The target is a DUF1778 domain-containing protein from Sphingomonadaceae.

Target sequence: MGSVDLSKMQTQIRSMTFERGTPDQIALWRDDLAEARANLVIEGLVPTADDDEMFAMMLDEGVPPRLMPSLILQLYPQDGRR

Starting antibody Fv, with heavy (HC) and light (LC) chains each numbered sequentially: VH: QVQLQESGPGLVKPSETLSLTCTVSGFSVSSASWHWVRQAPGKGLEWLGVIFKDERTYYNTPFTSRLTISVDTSKNQFSLKLSSVTAADTAVYYCAREFDLAFDHWGQGTLVTVSS VL: EIVLTQSPDFQSVTPKEKVTITCRASQSIFSSIHWYQQKPDQSPKLLIKHDNELESGIPSRFSGSGSGTDFTLTINSLEAEDAATYYCQQFNISSTTFGQGTKLEIK

Structure prediction before any mutation:
């Protein structure tokens, strides 16, 4: 039973202030993350379904990639991963 | 151009409540997260707390029982109340805007002295 | 809770010299360290965000680096106007901390 509830993370992200991506920027960032994911898989590191769901949510909220590491570290549930 | 200005009494008696207001211009107070930071004379910066766009608050641990941060959207202001003050609360108080997880705009600061 | 310790506390510096200020976190951080400059009787000013991103309008002689527990602010070719106190900051959504500050004075 390893499902991750991202609603708390989403709520916190919505309350924060940073320049959100435009639809065009989000599309570019989505492509960049898909490429990064593919590179991890080639090197034998496979993101979980929960990781993919987290990234999709962050992109939908317009989070620029440069802020993602900080937000993930502070907000993404650590339990039940892997 | 975003500007922040602290206001309030410069002198507060021990055991009373310190009350400050930050007036925001050039930006809606309801569109960002806002912080209070203080600096005792000759000392470093001390984070006090934050109020988010949804009005949730987080306070630095030593202040959780004494600090209240609130927002008044009709006046485009946010405020700080610190109860039961002592001489240790003498400081310059700054308000700041959070943007990109950093404090990109600060008020000019206001000195509050706690003295009998 | 994360404690940020800066080194040195104070440094007397000569114009045109390179200056390095360090910030050490009590535990590893993956997130951002920000750097602020505060001149006497002034509000802090954001210099560098996210370890190494220069804020708009800040001279390129300022740079930042580091990761994990050790971060640095570098001033390449110091100018007289750089005399100030510098603070590092760890941003945390529910709790933010600052280093104790590093004061630079011009010789």
């Amino acid at each position: 039973m390893g499902s991750v509830d991202l609603s708390k993370m989403q709520t916190q992200i919505r309350s924060m202030t940073f320049e959100r991506g435009t639809p065009d920027q989000i599309a570019l960032w989505r492509d960049d993350l898909a490429e990064a994911r593919a590179n991890l898989v080639i090197e034998g590191l496979v993101p979980t379904a929960d990781d993919d769901e987290m990234f999709a949510m962050m992109l939908d909220e317009g989070v620029p990639p440069r802020l993602m590491p900080s937000l993930i570290l502070q907000l993404y549930p650590q339990d039940g991963r892997r | 151009q975003v500007q922040l200005q602290e206001s309030g009494p410069g002198l507060v008696k021990p055991s009373e409540t310190l009350s400050l207001t930050c007036t925001v211009s050039g930006f809606s107070v309801s569109s960002a997260s806002w912080h209070w930071v203080r600096q005792a004379p000759g000392k470093g910066l001390e984070w006090l707390g934050v109020i988010f766009k949804d009005e949730r608050t987080y306070y630095n641990t030593p202040f959780t029982s004494r600090l209240t941060i609130s927002v008044d959207t009709s006046k485009n202001q946010f405020s700080l109340k610190l109860s039961s003050v002592t001489a240790a609360d003498t400081a310059v108080y700054y308000c700041a805007r959070e943007f990109d997880l950093a404090f990109d705009h600060w008020g000019q600061g206001t000195l509050v002295t706690v003295s009998s | 809770e994360i404690v940020l310790t800066q080194s040195p506390d104070f440094q007397s510096v000569t114009p045109k010299e390179k200056v390095t200020i360090t910030c050490r976190a009590s535990q590893s951080i993956f997130s951002s360290i920000h750097w602020y400059q505060q001149k006497p009787d002034q509000s802090p000013k954001l210099l560098i965000k996210h370890d190494n991103e220069l804020e708009s309008g800040i001279p390129s002689r300022f740079s930042g680096s580091g990761s994990g527990t050790d971060f640095t602010l570098t001033i390449n070719s110091l100018e007289a106007e750089d005399a100030a106190t510098y603070y590092c900051q760890q941003f945390n959504i529910s709790s933010t901390t600052f280093g104790q500050g590093t004061k630079l004075e011009i010789k």

All structures and binding changes here are computed predictions, not laboratory measurements.

## Round 1: HC L101D + LC S31T

HC L101 rests against target M16, L67 and L71, while LC S31 touches target S70. With both mutations in place, the antibody is predicted to bind worse than the starting design, which remains the running best. No reliable pose emerges. Burying a charge among hydrophobic side chains is a plausible cost, but the two effects cannot be separated.

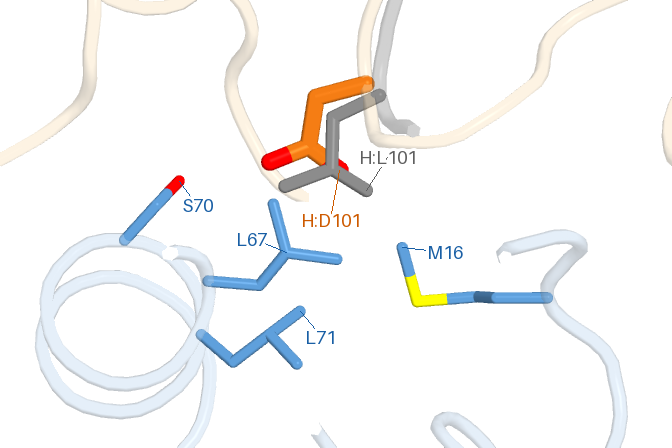
HC L101D overlaid on the earlier pose, with the old side chain gray, the new one orange, and target M16, L67, S70 and L71 blue. The close-ups each come from a single predicted structure, whose polar contacts are dashed; the discussion ignores those that don't recur across predictions.

## Round 2: HC S33K + HC R56L

HC S33 hydrogen-bonds with target S15 and T17, and HC R56 with target Q12 and S15. Predicted affinity is lower than for the running best. The variant cannot be placed with confidence. Lysine may crowd a small site, and leucine cannot form arginine's side-chain hydrogen bonds, so either could contribute.

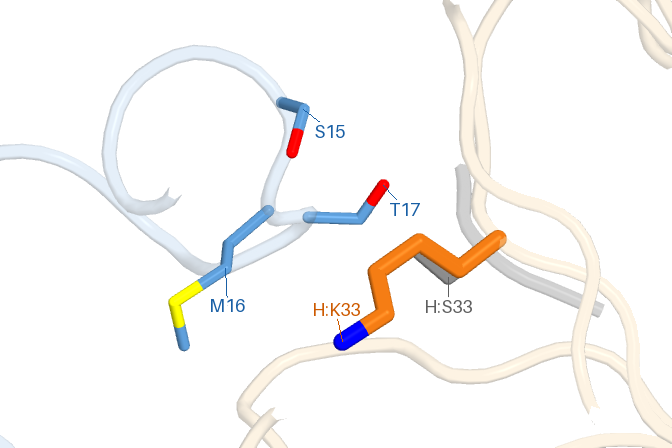
HC S33K beside target S15, M16 and T17.

## Round 3: HC K53H

HC K53 hydrogen-bonds to the backbone of target R14 and M16 and leans on S15, near the like-charged R20. Swap in histidine and the model gives a weaker binder. Its pose is uncertain, but the shorter, stiffer side chain probably cannot reach the backbone as lysine does.

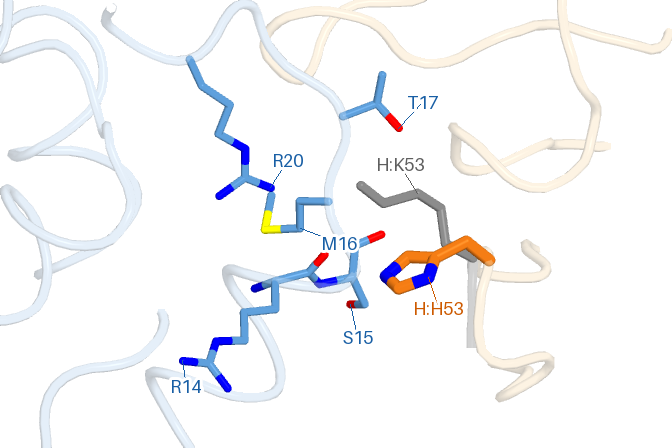
HC K53H overlaid on the earlier pose, near target R14, S15, M16 and R20.

## Round 4: HC D100W

HC D100 forms a salt bridge with target R66 and a backbone-to-backbone hydrogen bond with target T17. Tryptophan here is predicted to hurt binding. There is no dependable pose to inspect, though losing the charge pair and adding a bulky ring are both likely penalties.

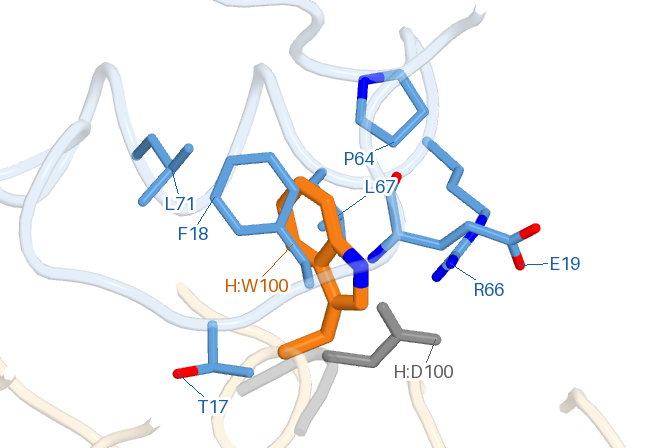
HC D100W overlaid on the earlier pose, near target T17, R66 and L67.

## Round 5: HC F99S + HC L101W

HC F99 lies along target loop residues T17, F18 and E19, and HC L101 meets target M16, L67 and L71. The pair is expected to disfavor complex formation. The new contacts are unresolved. Serine may cover too little of the loop, tryptophan may overfill leucine's space, or both.

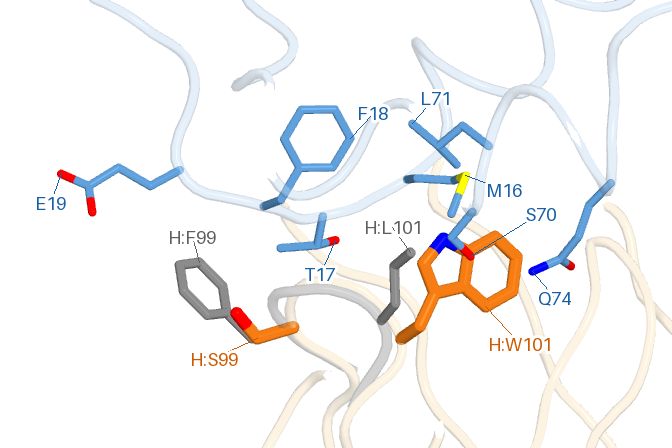
HC F99S + HC L101W overlaid on the earlier pose, near target M16, T17, F18, E19 and L71.

## Round 6: LC I93W

LC I93 nestles among target Q12, M16, Q74 and L75, and its backbone hydrogen-bonds to Q74. With tryptophan in place, predicted binding is worse, so the starting design is still the running best. The model settles on no clear pose. A site that surrounds isoleucine probably lacks room for an indole ring.

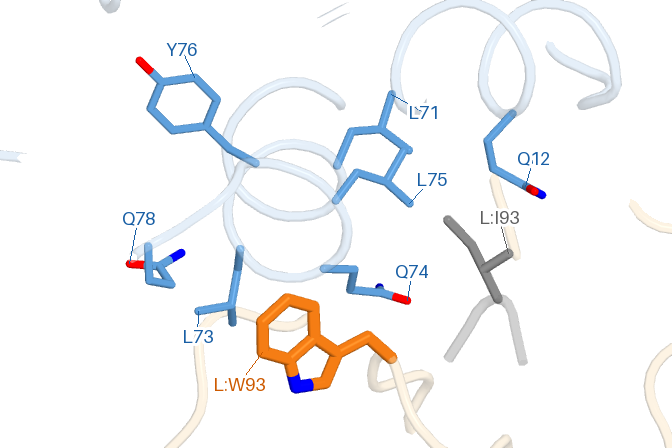
LC I93W overlaid on the earlier pose, near target Q12, Q74 and L75.

## Round 7: HC E98D

HC E98 only grazes target M16 and T17. With aspartate, predicted affinity is far higher, and the variant becomes the running best.

HC D98 itself just brushes T17, but contacts shift around it. HC F52 now meets target M16, HC D54 meets target S15, and LC F30 meets target P69, while HC L101 loses M16. Shortening the side chain by one methylene while keeping its charge may let the neighboring loops settle against the target. A residue can matter greatly while making little contact.

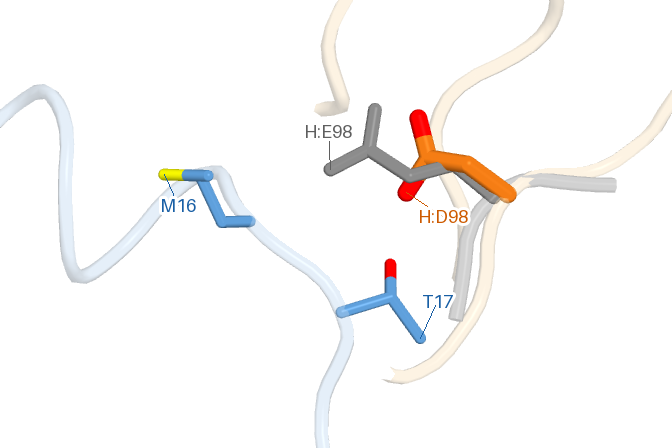
HC E98D beside target M16 and T17.

## Round 8: LC I29V + LC F91Y

LC I29 has no stable target contact. LC F91 touches target M16 and hydrogen-bonds through its backbone to target Q74. Swap in valine and tyrosine and the result is a stronger predicted binder, so both carry forward.

LC Y91 keeps the same contacts, and LC V29 lightly touches target L73. HC S31 gains a backbone hydrogen bond to target T17, and HC L101 gains packing against target M16 and L71. Meanwhile HC F52 loses target Q12, and HC F99 loses target F18 and E19. The benefit may come from a closer fit around M16, though neither mutation is tested alone.

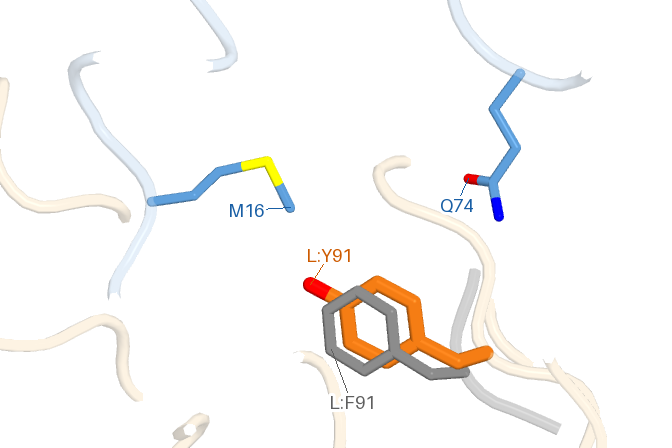
LC F91Y beside target M16 and Q74.

## Round 9: HC K53Y + LC F30W

HC K53 now lies against target S15 and M16 and hydrogen-bonds to the backbone of both. LC F30 covers target P69 and L73. Together, the mutations are predicted to hurt binding severely.

LC W30 keeps both partners, whereas HC Y53 retains only its packing against S15. The lost hydrogen bonds are the likelier cause, in line with round 3, where a ring also replaces this lysine.

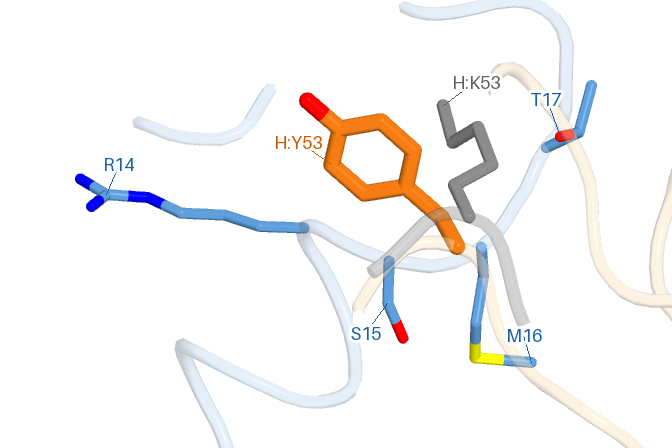
HC K53Y beside target R14, S15, M16 and T17.

## Round 10: LC Y91F + LC N92S

LC Y91 contacts target M16 and hydrogen-bonds to target Q74, which LC N92 only skims. The pair is expected to strongly disfavor complex formation.

LC F91 keeps the backbone bond but loses M16, and LC S92 still skims Q74. Tyrosine's hydroxyl may help position the ring. However, phenylalanine does reach M16 before round 8, so this explanation is incomplete.

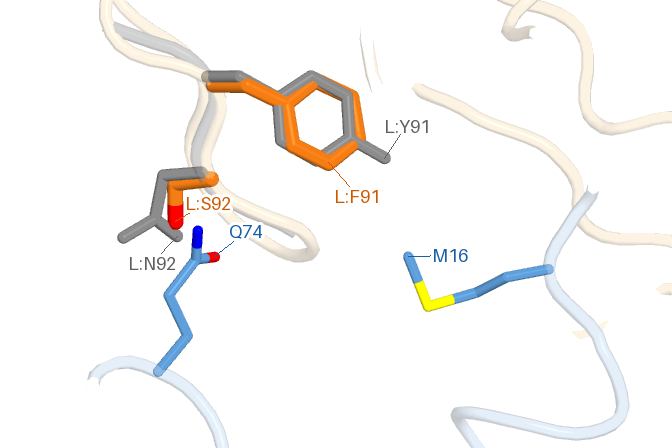
LC Y91F + LC N92S beside target M16 and Q74.

## Round 11: HC F52L + HC D100I

HC F52 sits against target S15 and M16, while HC D100 bonds with target T17 and R66. With these mutations in place, the antibody is predicted to bind far worse. No trustworthy pose results. As in round 4, the acidic side chain facing R66 is gone, and losing the aromatic ring at HC 52 may add to the cost.

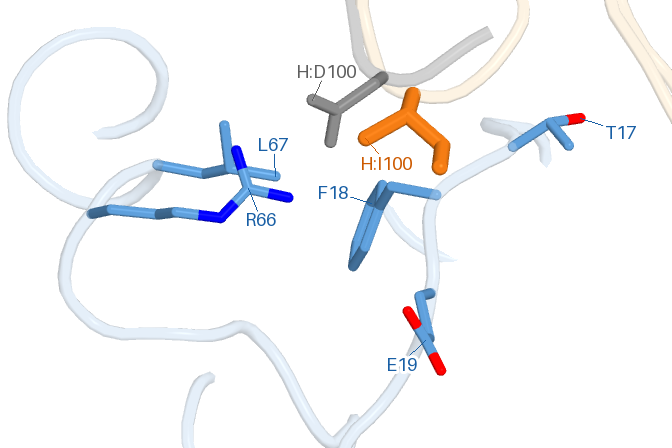
HC D100I overlaid on the earlier pose, near target T17, R66 and L67.

## Round 12: LC V29L

LC V29 makes only glancing contact with target L73. With leucine, predicted affinity is similar, and the running best keeps valine. LC L29 has no lasting target contact, while HC F99 regains target F18. This peripheral position seems to tolerate either aliphatic side chain.

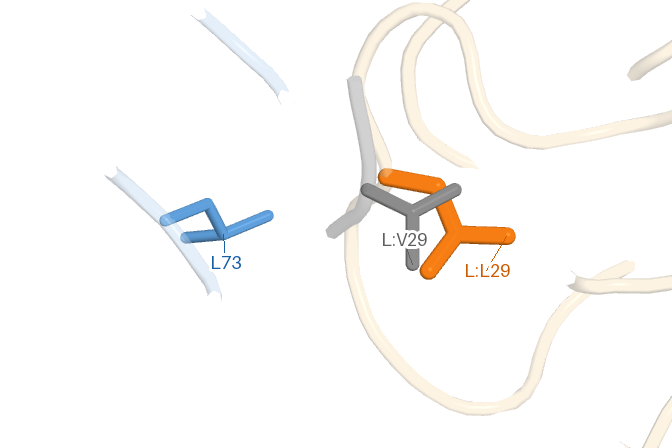
LC V29L beside target L73.

## Round 13: HC F52N

The ring of HC F52 presses against target S15 and M16. Swap in asparagine and the modelled binder is far weaker.

HC N52 scarcely reaches S15. HC K53 and LC Y91 also lose their packing against target M16, and HC R56 loses its hydrogen bond to target Q12. New contacts with target L67 and Q74 apparently do not compensate. This single mutation suggests that the ring supports the whole cluster around M16.

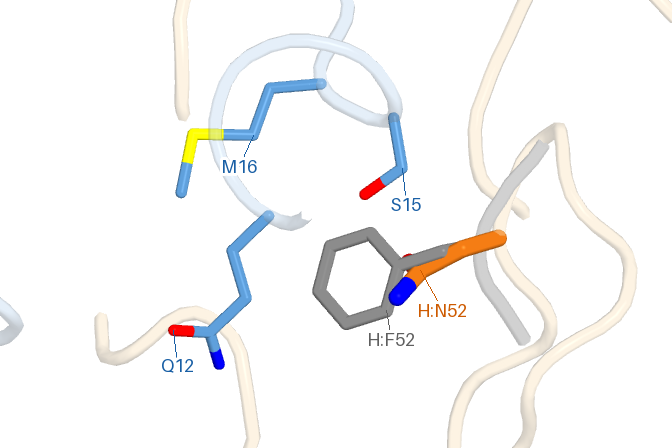
HC F52N beside target Q12, S15 and M16.

## Round 14: HC S33A + HC R56N

By now HC S33 only brushes target S15, M16 and T17, and HC R56 hydrogen-bonds to target Q12. The pair is predicted to help binding and joins the running best.

HC A33 grazes T17 and HC N56 grazes Q12, so the contacts do not explain the gain. Neither the serine hydroxyl nor the arginine appears essential in this background. That makes lysine's bulk or charge a plausible problem in round 2, without proving it.

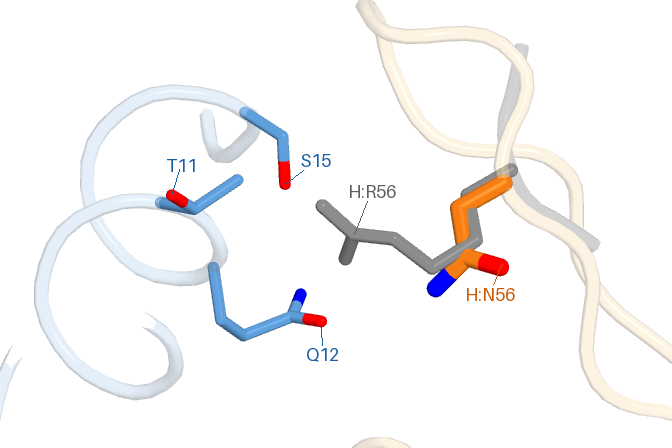
HC R56N beside target T11, Q12 and S15.

## Round 15: LC E53T + LC N92S

LC E53 forms a salt bridge with target R66, and LC N92 lightly touches target Q74. The pair is expected to leave complex formation about the same, and neither mutation is kept.

LC T53 loses the bridge, while LC S92 keeps the light contact. This bridge may be dispensable because HC D100 still pairs with R66. The tolerance of LC N92S here also points toward LC Y91F as the main cost in round 10, although the backgrounds differ.

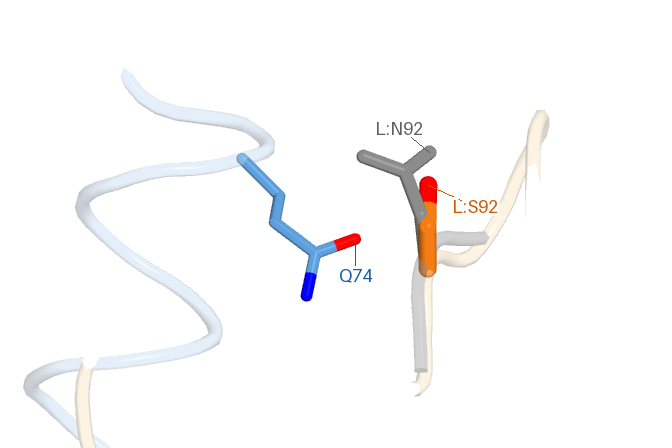
LC N92S beside target Q74.

## Round 16: HC F52R + HC D54I

HC F52 contacts target S15 and M16, and HC D54 also rests on S15. With both replaced, predicted binding is far worse, and the running best stands.

HC R52 hardly touches either partner, and HC I54 makes no consistent contact. Between them, HC K53 loses its hydrogen bonds to the target backbone and its packing against M16. Changing both neighbors probably dislodges the lysine.

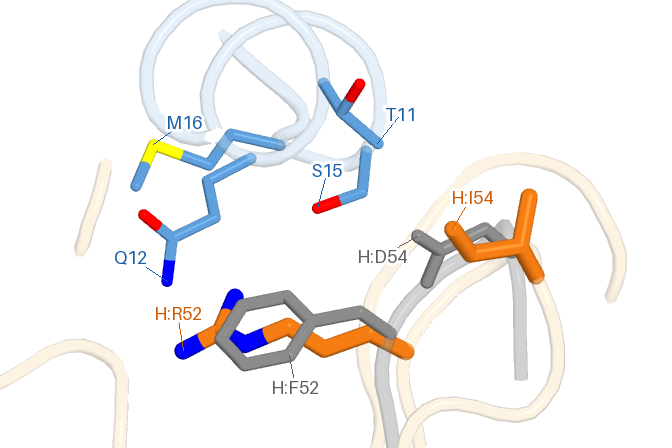
HC F52R + HC D54I beside target T11, Q12, S15 and M16.

## What the predictions favor

The best design in the series carries HC S33A + HC R56N + HC E98D + LC I29V + LC F91Y. It has a confidently modelled interface and is predicted to bind far better than the start.

Final sequence: VH: QVQLQESGPGLVKPSETLSLTCTVSGFSVSSAAWHWVRQAPGKGLEWLGVIFKDENTYYNTPFTSRLTISVDTSKNQFSLKLSSVTAADTAVYYCARDFDLAFDHWGQGTLVTVSS VL: EIVLTQSPDFQSVTPKEKVTITCRASQSVFSSIHWYQQKPDQSPKLLIKHDNELESGIPSRFSGSGSGTDFTLTINSLEAEDAATYYCQQYNISSTTFGQGTKLEIK

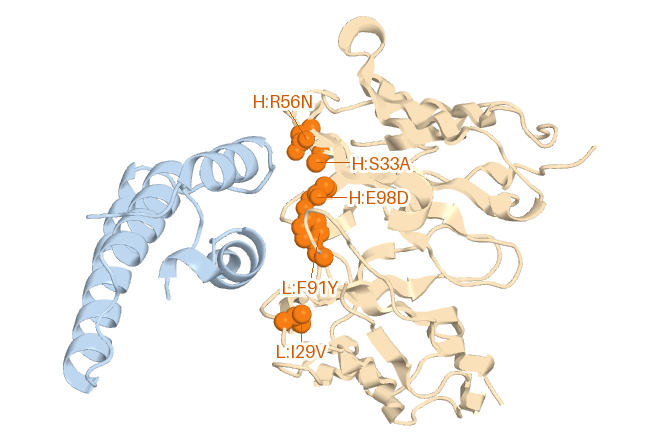
The final complex, with the target pale blue, the binder pale orange and side chains that differ from the start as orange spheres.

The predictions favor a binder that grips target S15 to T17 and surrounds M16. That calls for phenylalanine at HC 52, a long hydrogen-bonding lysine at HC 53, and aspartate at HC 100 to pair with target R66. Medium-sized hydrophobic residues at HC 101 and LC 93 span M16 and the helix bearing target L71 and L75. Tyrosine appears preferable at LC 91, though only paired mutations support this.

Where direct contact is light, the predictions strongly favor aspartate over glutamate at HC 98, and they favor alanine at HC 33 together with asparagine at HC 56. LC 29, 53 and 92 look more tolerant.

They argue against polar replacements for HC F52, rings at HC 53, hydrophobic residues at HC 100 and tryptophan at LC 93. Charge or extra bulk at HC 101 also looks unfavorable, with less certainty because each comes with a second mutation.